# Substitutions in a minibinder against a Ralstonia surface-adhesin E family protein

The target is a surface-adhesin E family protein from Ralstonia.

Target sequence: MGPVIYSTRNKKRGGGMKRGLWLLAVIAWQAANASPPVWIYLTDVPNAKRSVDIANIVSRGVTRDVWLRDDPEIPAGLFDLARTWIYPNPNDIDYELTLVRFDCEARVAYTLSVLLYSKGQVVRSVEYGNQASPIPVVPGSVGDTTYGVVCRPPAVAPKKRARVAPV

Starting minibinder: MDFSELSDEQLELLEKLYDERLKANKKKLKKLKKKLKKSKDKKEKKEIKEFIKIVEEIIEFMEENPEEFFFYFDFPPPPKELRE

Predicted complex (target, then binder):
């Protein structure tokens, strides 16, 4: 079974009210169960500003799931790669949200989900599911900046004070 | 960027991902050009031409700047079932 695809552009109420209500329920369920996002600007990427939601990071052992937001600068540019693959009119997209799973131990990232927004509405969503491929986090890359924020343990200031006896 | 910190397995995976992305972009370009030839609607033709330009620029960047591509690379091509 392939990934589940969510698209509002071509939604003809998907087989009647039940399918339309299911899609709306999935979106509403996610909103009802999450804290409001806190978008922290990370970096510029080509033709976009990238932010990370630090309020809704989900940790499971060595993995961290985090939402990224890309706000395209005008004109939309070379590296709007998600929208060039999953949407027929990529220049209509105002911004995209990407759910990424970092394996903080292995230094790999998985793209789990992408949401494309146009005029305040989700017009396309894609779930990768078990088809998400690992992408090594290259030191010094844009992904490494995100990795550093998401995977870095909090600073522990009192532990740095200790004067260590010879061991 | 410091590729020296990556294992041989990680480097091999990156090379595979690069090759797959470039091949997929070239295939998408062919499909878009074919779609353009079949189109009879002026608005649709304009939109396809703009998309062709974007894909051509991505391919050119990848071929001319393979290491810089990895600096920004954090989104793989989606599975074929999910592509437009």
């Amino acid at each position: 079974m392939g990934p589940v695809i969510y698209s509002t552009r071509n939604k003809k109420r998907g087989g009647g009210m039940k399918r339309g209500l299911w899609l709306l329920a999935v979106i509403a369920w996610q909103a009802a169960n999450a804290s409001p996002p806190v978008w922290i600007y990370l970096t510029d990427v080509p033709n976009a500003k990238r932010s990370v939601d630090i309020a809704n990071i989900v940790s499971r052992g060595v993995t961290r799931d985090v939402w990224l937001r890309d706000d395209p600068e005008i004109p939309a540019g070379l590296f709007d790669l998600a929208r060039t693959w999953i949407y027929p009119n990529p220049n209509d997209i105002d911004y995209e949200l990407t759910l990424v799973r970092f394996d903080c131990e292995a230094r790999v990232a998985y793209t789990l989900s992408v949401l494309l927004y146009s005029k305040g509405q989700v017009v396309r969503s894609v779930e990768y599911g078990n088809q998400a491929s690992p992408i090594p986090v290259v030191p010094g890359s844009v992904g490494d900046t995100t990795y550093g924020v998401v995977c870095r343990p909090p600073a522990v200031a009192p532990k740095k004070r200790a004067r260590v006896a010879p061991v | 960027m410091d590729f020296s910190e990556l294992s041989d397995e990680q480097l091999e995976l990156l090379e595979k991902l690069y090759d797959e992305r470039l091949k997929a972009n070239k295939k998408k370009l062919k499909k878009l050009k074919k779609k353009l030839k079949k189109s009879k609607d002026k608005k649709e033709k304009k939109e396809i031409k703009e998309f062709i330009k974007i894909v051509e620029e991505i391919i050119e960047f990848m071929e001319e700047n393979p290491e810089e591509f990895f600096f920004y690379f954090d989104f793989p091509p989606p599975p074929k079932e999910l592509r437009e």

All structures are models, and the effects on binding are computed estimates that have not been tested experimentally.

## Design 1: R21S/N25Y/Y72F

R21S/N25Y/Y72F leaves predicted affinity essentially unchanged, so the starting binder remains the parent sequence, the best design so far. Ser21 loses the arginine's contact with target Trp85, while Tyr25 touches that ring as the asparagine did. Phe72 still meets target Pro46 and Val142 but not Phe79, suggesting that the tyrosine hydroxyl is dispensable in this combination.

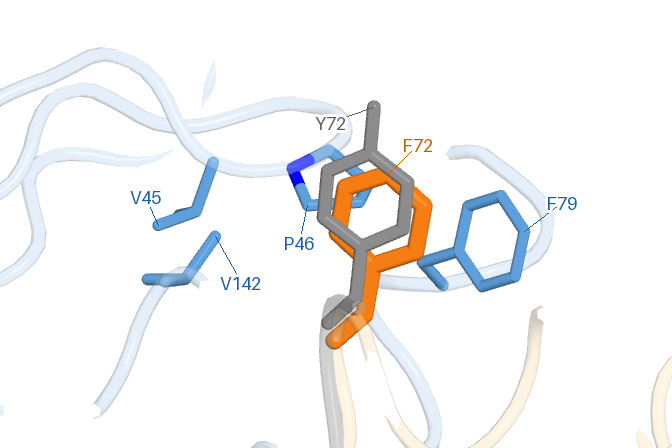
Y72F beside target Pro46, Phe79 and Val142, with the old side chain gray, the new one orange and target residues blue. Here and below, any dashes link polar atoms that lie close in one sampled model; some don't hold up in repeat predictions, and the text doesn't count them.

## Design 2: R21H/Y72K

With R21H/Y72K, the modelled interface is comparable to that of the parent sequence, which is retained. His21 preserves the contact with target Trp85, whereas Lys72 keeps only target Pro46. Binder Phe73 gains contacts with target Pro46 and Leu81, possibly compensating for the missing ring.

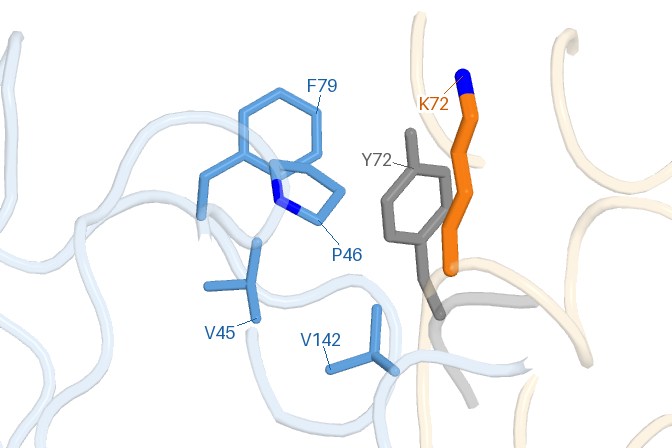
Y72K with target Val45, Pro46, Phe79 and Val142.

## Design 3: A24L/Y72E/E84N

Predicted affinity decreases sharply with A24L/Y72E/E84N. In the parent sequence, binder Ala24 lies against target Trp85, Tyr72 covers a nonpolar patch, and the terminal Glu84 forms a backbone hydrogen bond with target Trp85. The variant cannot be placed reliably on the target, so crowding by leucine and a poorly accommodated glutamate charge are only possible explanations.

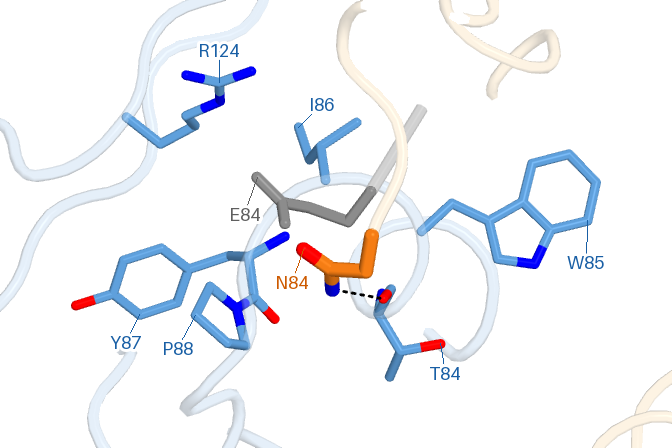
E84N near target residues Thr84 to Pro88.

## Design 4: Y72W/L82I

Y72W/L82I decreases predicted affinity. It enlarges the ring that faced target Pro46, Phe79 and Val142, and introduces β-branching at a binder loop position that contacted target Arg124 and Val126. The binding geometry becomes uncertain, and neither substitution can be singled out.

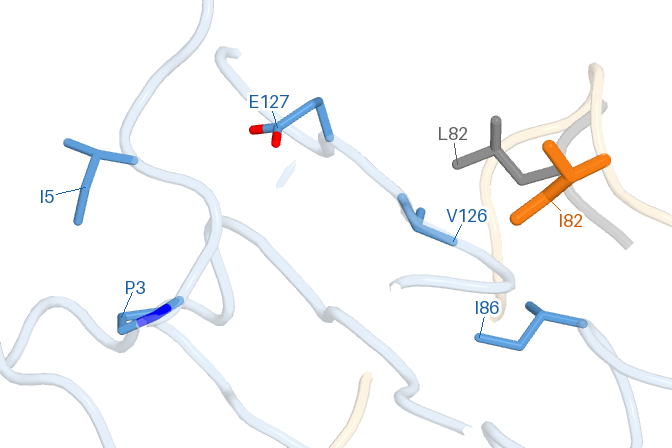
L82I with target Ile86, Val126 and Glu127.

## Design 5: E5D/Y72N

The modelled interface deteriorates markedly with E5D/Y72N. Both substitutions shorten binder side chains, one formerly against target Pro139 and the other on the patch around target Pro46. No dependable bound arrangement emerges. Asparagine may offer too little nonpolar surface, although the tolerance of Lys72 argues against a strict need for a ring.

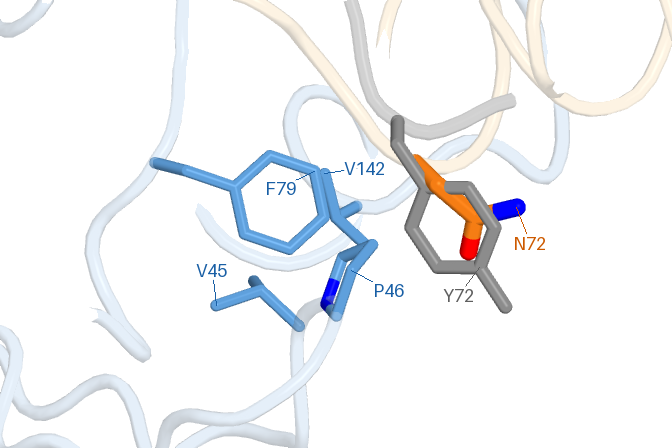
Y72N with target Pro46, Phe79 and Val142.

## Design 6: L17S/F75Q

L17S/F75Q increases predicted affinity and becomes the parent sequence. In the binder's first helix, Ser17 only grazes target Ile135, which leucine contacted. Gln75 trades the phenylalanine's packing against target Thr111 for marginal contacts with that residue and others, including Arg50. Glutamine may suit these partly polar surroundings, but the weaker direct contacts do not explain the gain.

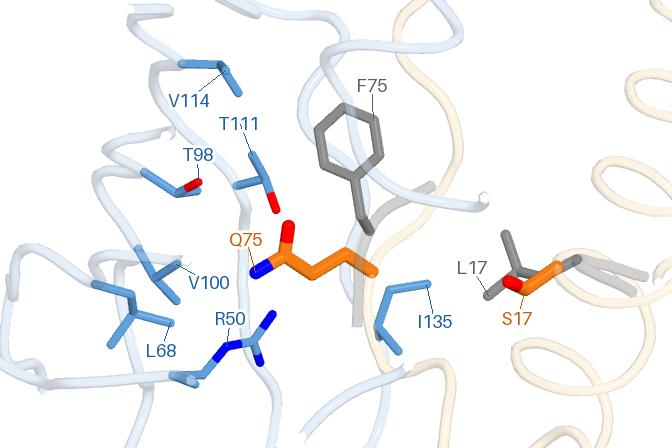
L17S/F75Q with target residues including Arg50, Thr111 and Ile135.

## Design 7: I54Q/F71Y/P77Q

The modelled interface improves with I54Q/F71Y/P77Q, and all three are carried forward. The binder shifts, with position 54 moving from target Phe79 to Pro90. Tyr71 retains the phenylalanine's contacts with target Gly140, Ser141 and Val142, including a backbone hydrogen bond to the valine.

Binder Pro77 only brushed the target, whereas Gln77 hydrogen-bonds through its backbone to target Tyr128 and through its side chain to the backbone of target Gln131 and Ser133. Proline lacks both a backbone NH and a polar side chain, so these bonds are a plausible source of the gain, though P77Q is not tested alone.

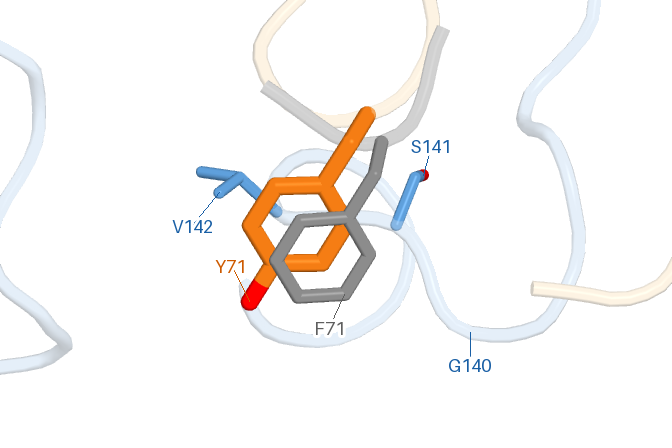
F71Y beside target Gly140, Ser141 and Val142.

## Design 8: F51W

F51W alone increases predicted affinity and joins the parent sequence. From the binder's second helix, phenylalanine contacted target Thr84, Pro88 and Pro90. Tryptophan lies along target Ile86, Tyr87 and Pro88 and hydrogen-bonds to the backbone of Thr84. Its indole probably fits well because it combines a broad face with an NH donor. Binder Asn25 and Lys28 also gain hydrogen bonds to target Trp85.

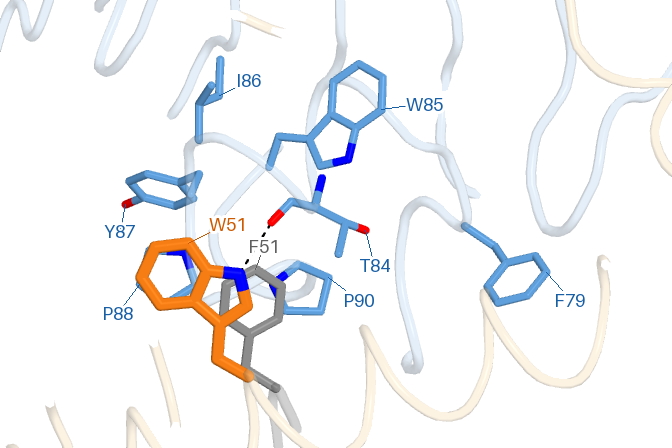
F51W with target Thr84, Ile86, Tyr87, Pro88 and Pro90.

## Design 9: W51L/K80Y

Predicted affinity decreases with W51L/K80Y. Binder Leu51 reaches only target Pro90, giving up the indole's hydrogen bond and its packing along the loop. Binder Lys80 scarcely touched the target's N-terminus, and Tyr80 finds no consistent partner, making position 51 the likelier cause.

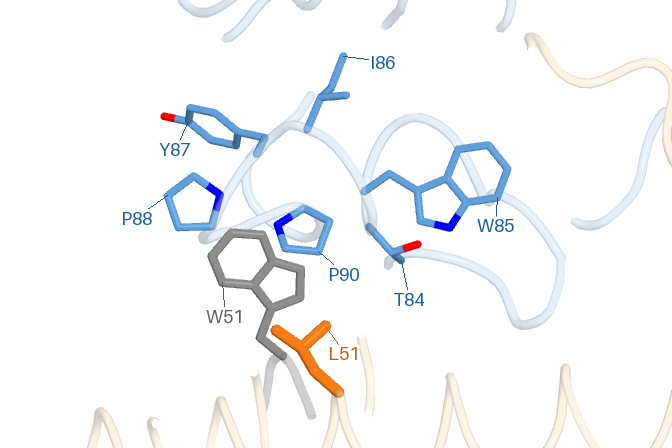
W51L with target residues Thr84 to Pro88 and Pro90.

## Design 10: A24G/E47R/F73M

A24G/E47R/F73M causes a large decrease in predicted affinity. The binder moves, and Gly24 retains little of the alanine's contact with target Trp85. Arg47 hydrogen-bonds to the backbone of target Pro88 but loses the glutamate's bond to target Asn89. Met73 skims target Ile135, where phenylalanine had no stable partner. The individual contributions cannot be separated here.

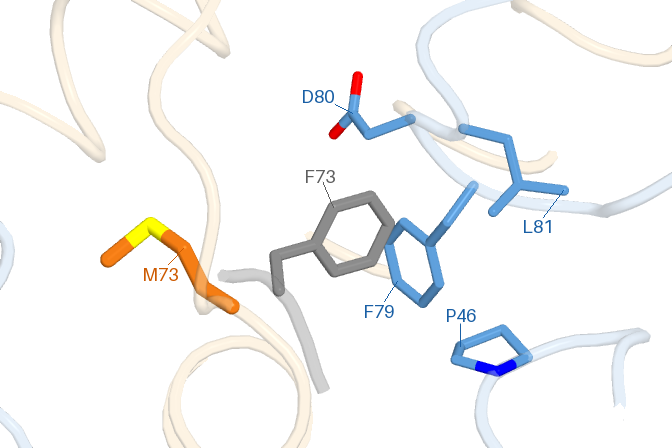
F73M with target Pro46, Phe79, Asp80 and Leu81.

## Design 11: A24G

On its own, A24G makes the modelled interface deteriorate severely, so it could account for the preceding result. Removing the methyl group leaves only a faint contact with target Trp85, and binder Arg21 also loses that ring. Glycine favors helices much less than alanine does, and may loosen this part of the first helix.

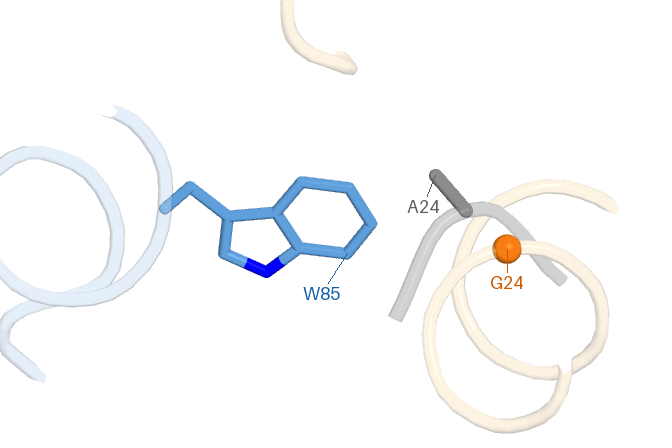
A24G beside target Trp85.

## Design 12: E5K/W51H/F73M

E5K/W51H/F73M substantially decreases predicted affinity. Binder Lys5 keeps the contact with target Pro139 despite the charge reversal, and Met73 again only brushes target Ile135. His51 loses the hydrogen bond to target Thr84 and makes weak contact with the adjoining loop. Histidine can donate a hydrogen bond, but its smaller ring may not span this site.

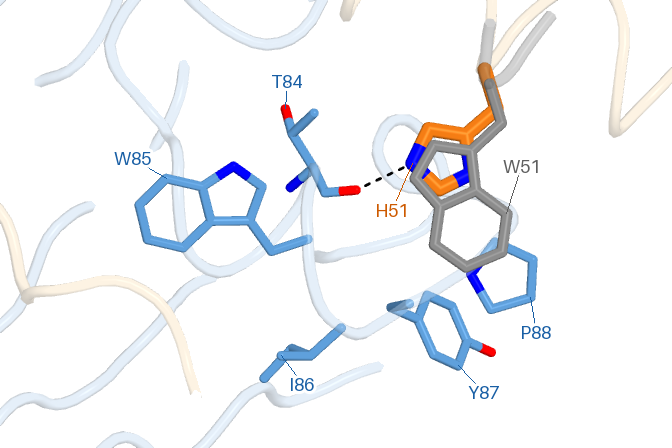
W51H with target residues Thr84 to Pro88.

## Design 13: R21Y/A24D/Q54E

The modelled interface deteriorates strongly with R21Y/A24D/Q54E, and the binder is repositioned. Tyr21 keeps target Leu81 but loses Trp85, which Asp24 also fails to engage. Glu54 loses the glutamine's hydrogen bonds to target Arg83 and the Pro88 backbone. A carboxylate cannot donate to a backbone carbonyl, which may contribute, and no salt bridge to the arginine appears in compensation.

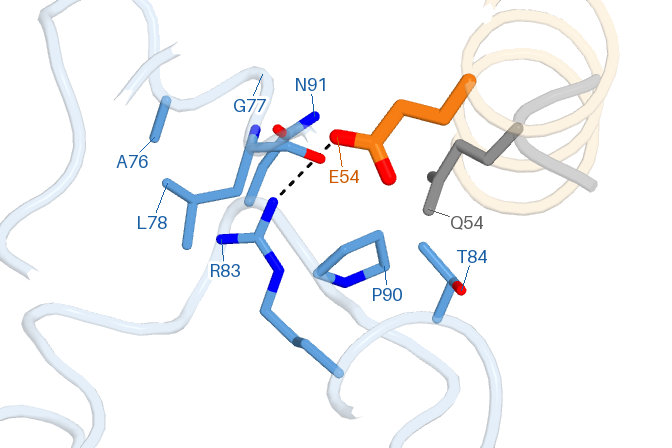
Q54E with target Leu78, Arg83, Thr84 and Pro90.

## Design 14: W51V

Predicted affinity decreases when W51V is introduced alone. Like leucine, valine contacts only target Pro90 and cannot reproduce the indole's hydrogen bond. The binder shifts, and its Arg21 and Asn25 leave target Trp85 for Asp80. Even with a new salt bridge from Arg21, the loss of the large ring appears uncompensated.

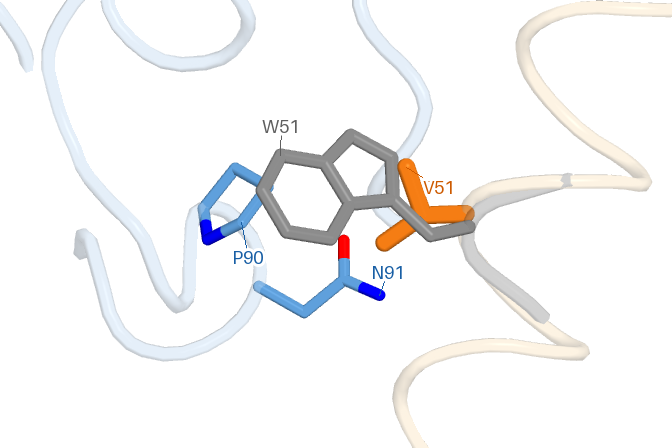
W51V near target Pro90 and Asn91, with the old binder superposed on the new pose.

## Design 15: L6M/N25T

L6M/N25T improves the modelled interface and becomes the parent sequence. Binder Leu6 contacted only target Pro139, while the longer, flexible methionine also reaches Pro136 and Val138. Thr25 preserves the asparagine's hydrogen bond to target Trp85. The wider nonpolar contact may explain the gain, although neither substitution is isolated. Binder Ala24 no longer contacts target Trp85, suggesting that its importance goes beyond direct packing.

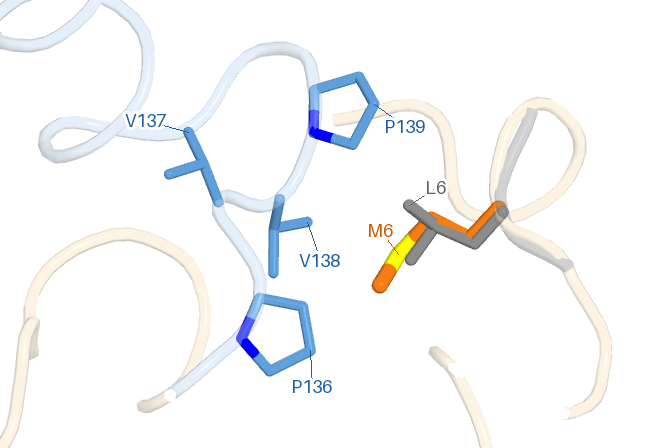
L6M along target residues Pro136 to Pro139.

## Design 16: M1F/I58T

With M1F/I58T, predicted affinity decreases, and the parent sequence is kept. Binder Phe1 retains target Val138 and exchanges Ser141 for Gly140. Binder Ile58 rested against target Phe79, Asp80 and Leu81, whereas the smaller, more polar threonine makes only glancing contacts. This lost packing is the more apparent cause, but an effect of Phe1 cannot be excluded.

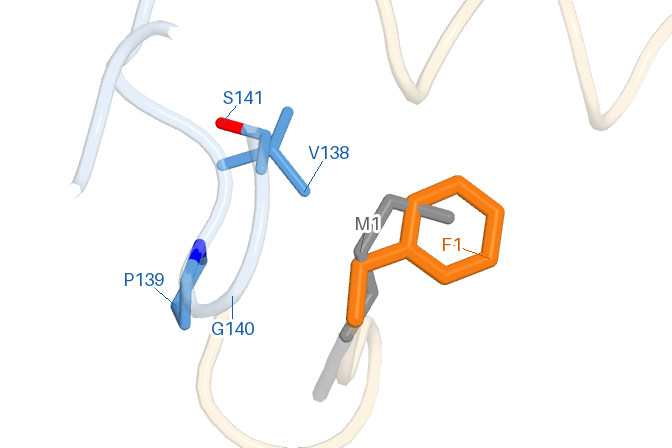
M1F with target residues Val138 to Ser141.

## Final sequence and target preferences

Design 15 is the best overall. It carries L6M/L17S/N25T/F51W/I54Q/F71Y/F75Q/P77Q, its interface is modelled with confidence, and its predicted affinity is much higher than that of the starting binder.

Final minibinder: MDFSEMSDEQLELLEKSYDERLKATKKKLKKLKKKLKKSKDKKEKKEIKEWIKQVEEIIEFMEENPEEFFYYFDQPQPPKELRE

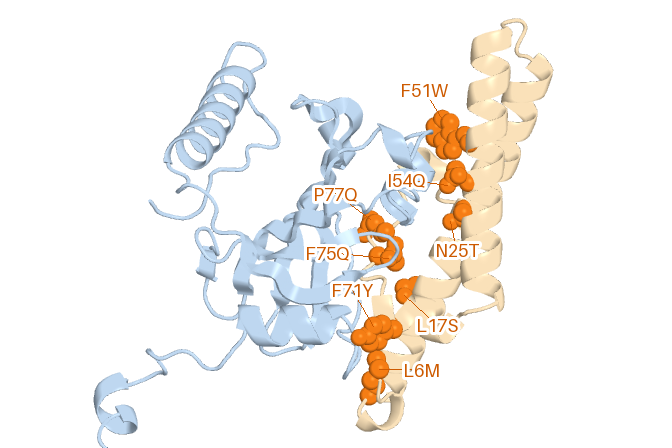
The final complex, with the target pale blue, the binder pale orange and side chains that differ from the start as orange spheres.

Around target Thr84 to Pro88, the predictions favor tryptophan at binder position 51, supplying both a broad ring and a hydrogen bond, and small, helix-forming alanine at position 24. These preferences rest on single substitutions. In the final model, target Trp85 is further held by binder Arg21 and by hydrogen bonds from Thr25 and Lys28.

The remaining preferences are inferred from combined substitutions and final contacts. Target Pro136 to Pro139 suits nonpolar binder side chains such as Phe3, Met6, Leu13 and Leu14, while the segment around target Phe79 suits Ile58 and Phe61. Binder Tyr71 and Tyr72 cover target Val142, and Asp74 pairs with target Arg50. Glutamine at binder positions 54 and 77 provides hydrogen bonds to target Arg83 and the Tyr128 to Ser133 loop, respectively.

The predictions most clearly disfavor glycine at binder position 24 and a small aliphatic residue at 51. Leucine or aspartate at 24, histidine at 51, glutamate at 54, threonine at 58, and glutamate, asparagine or tryptophan at 72 also warrant caution, although each appears only alongside other substitutions.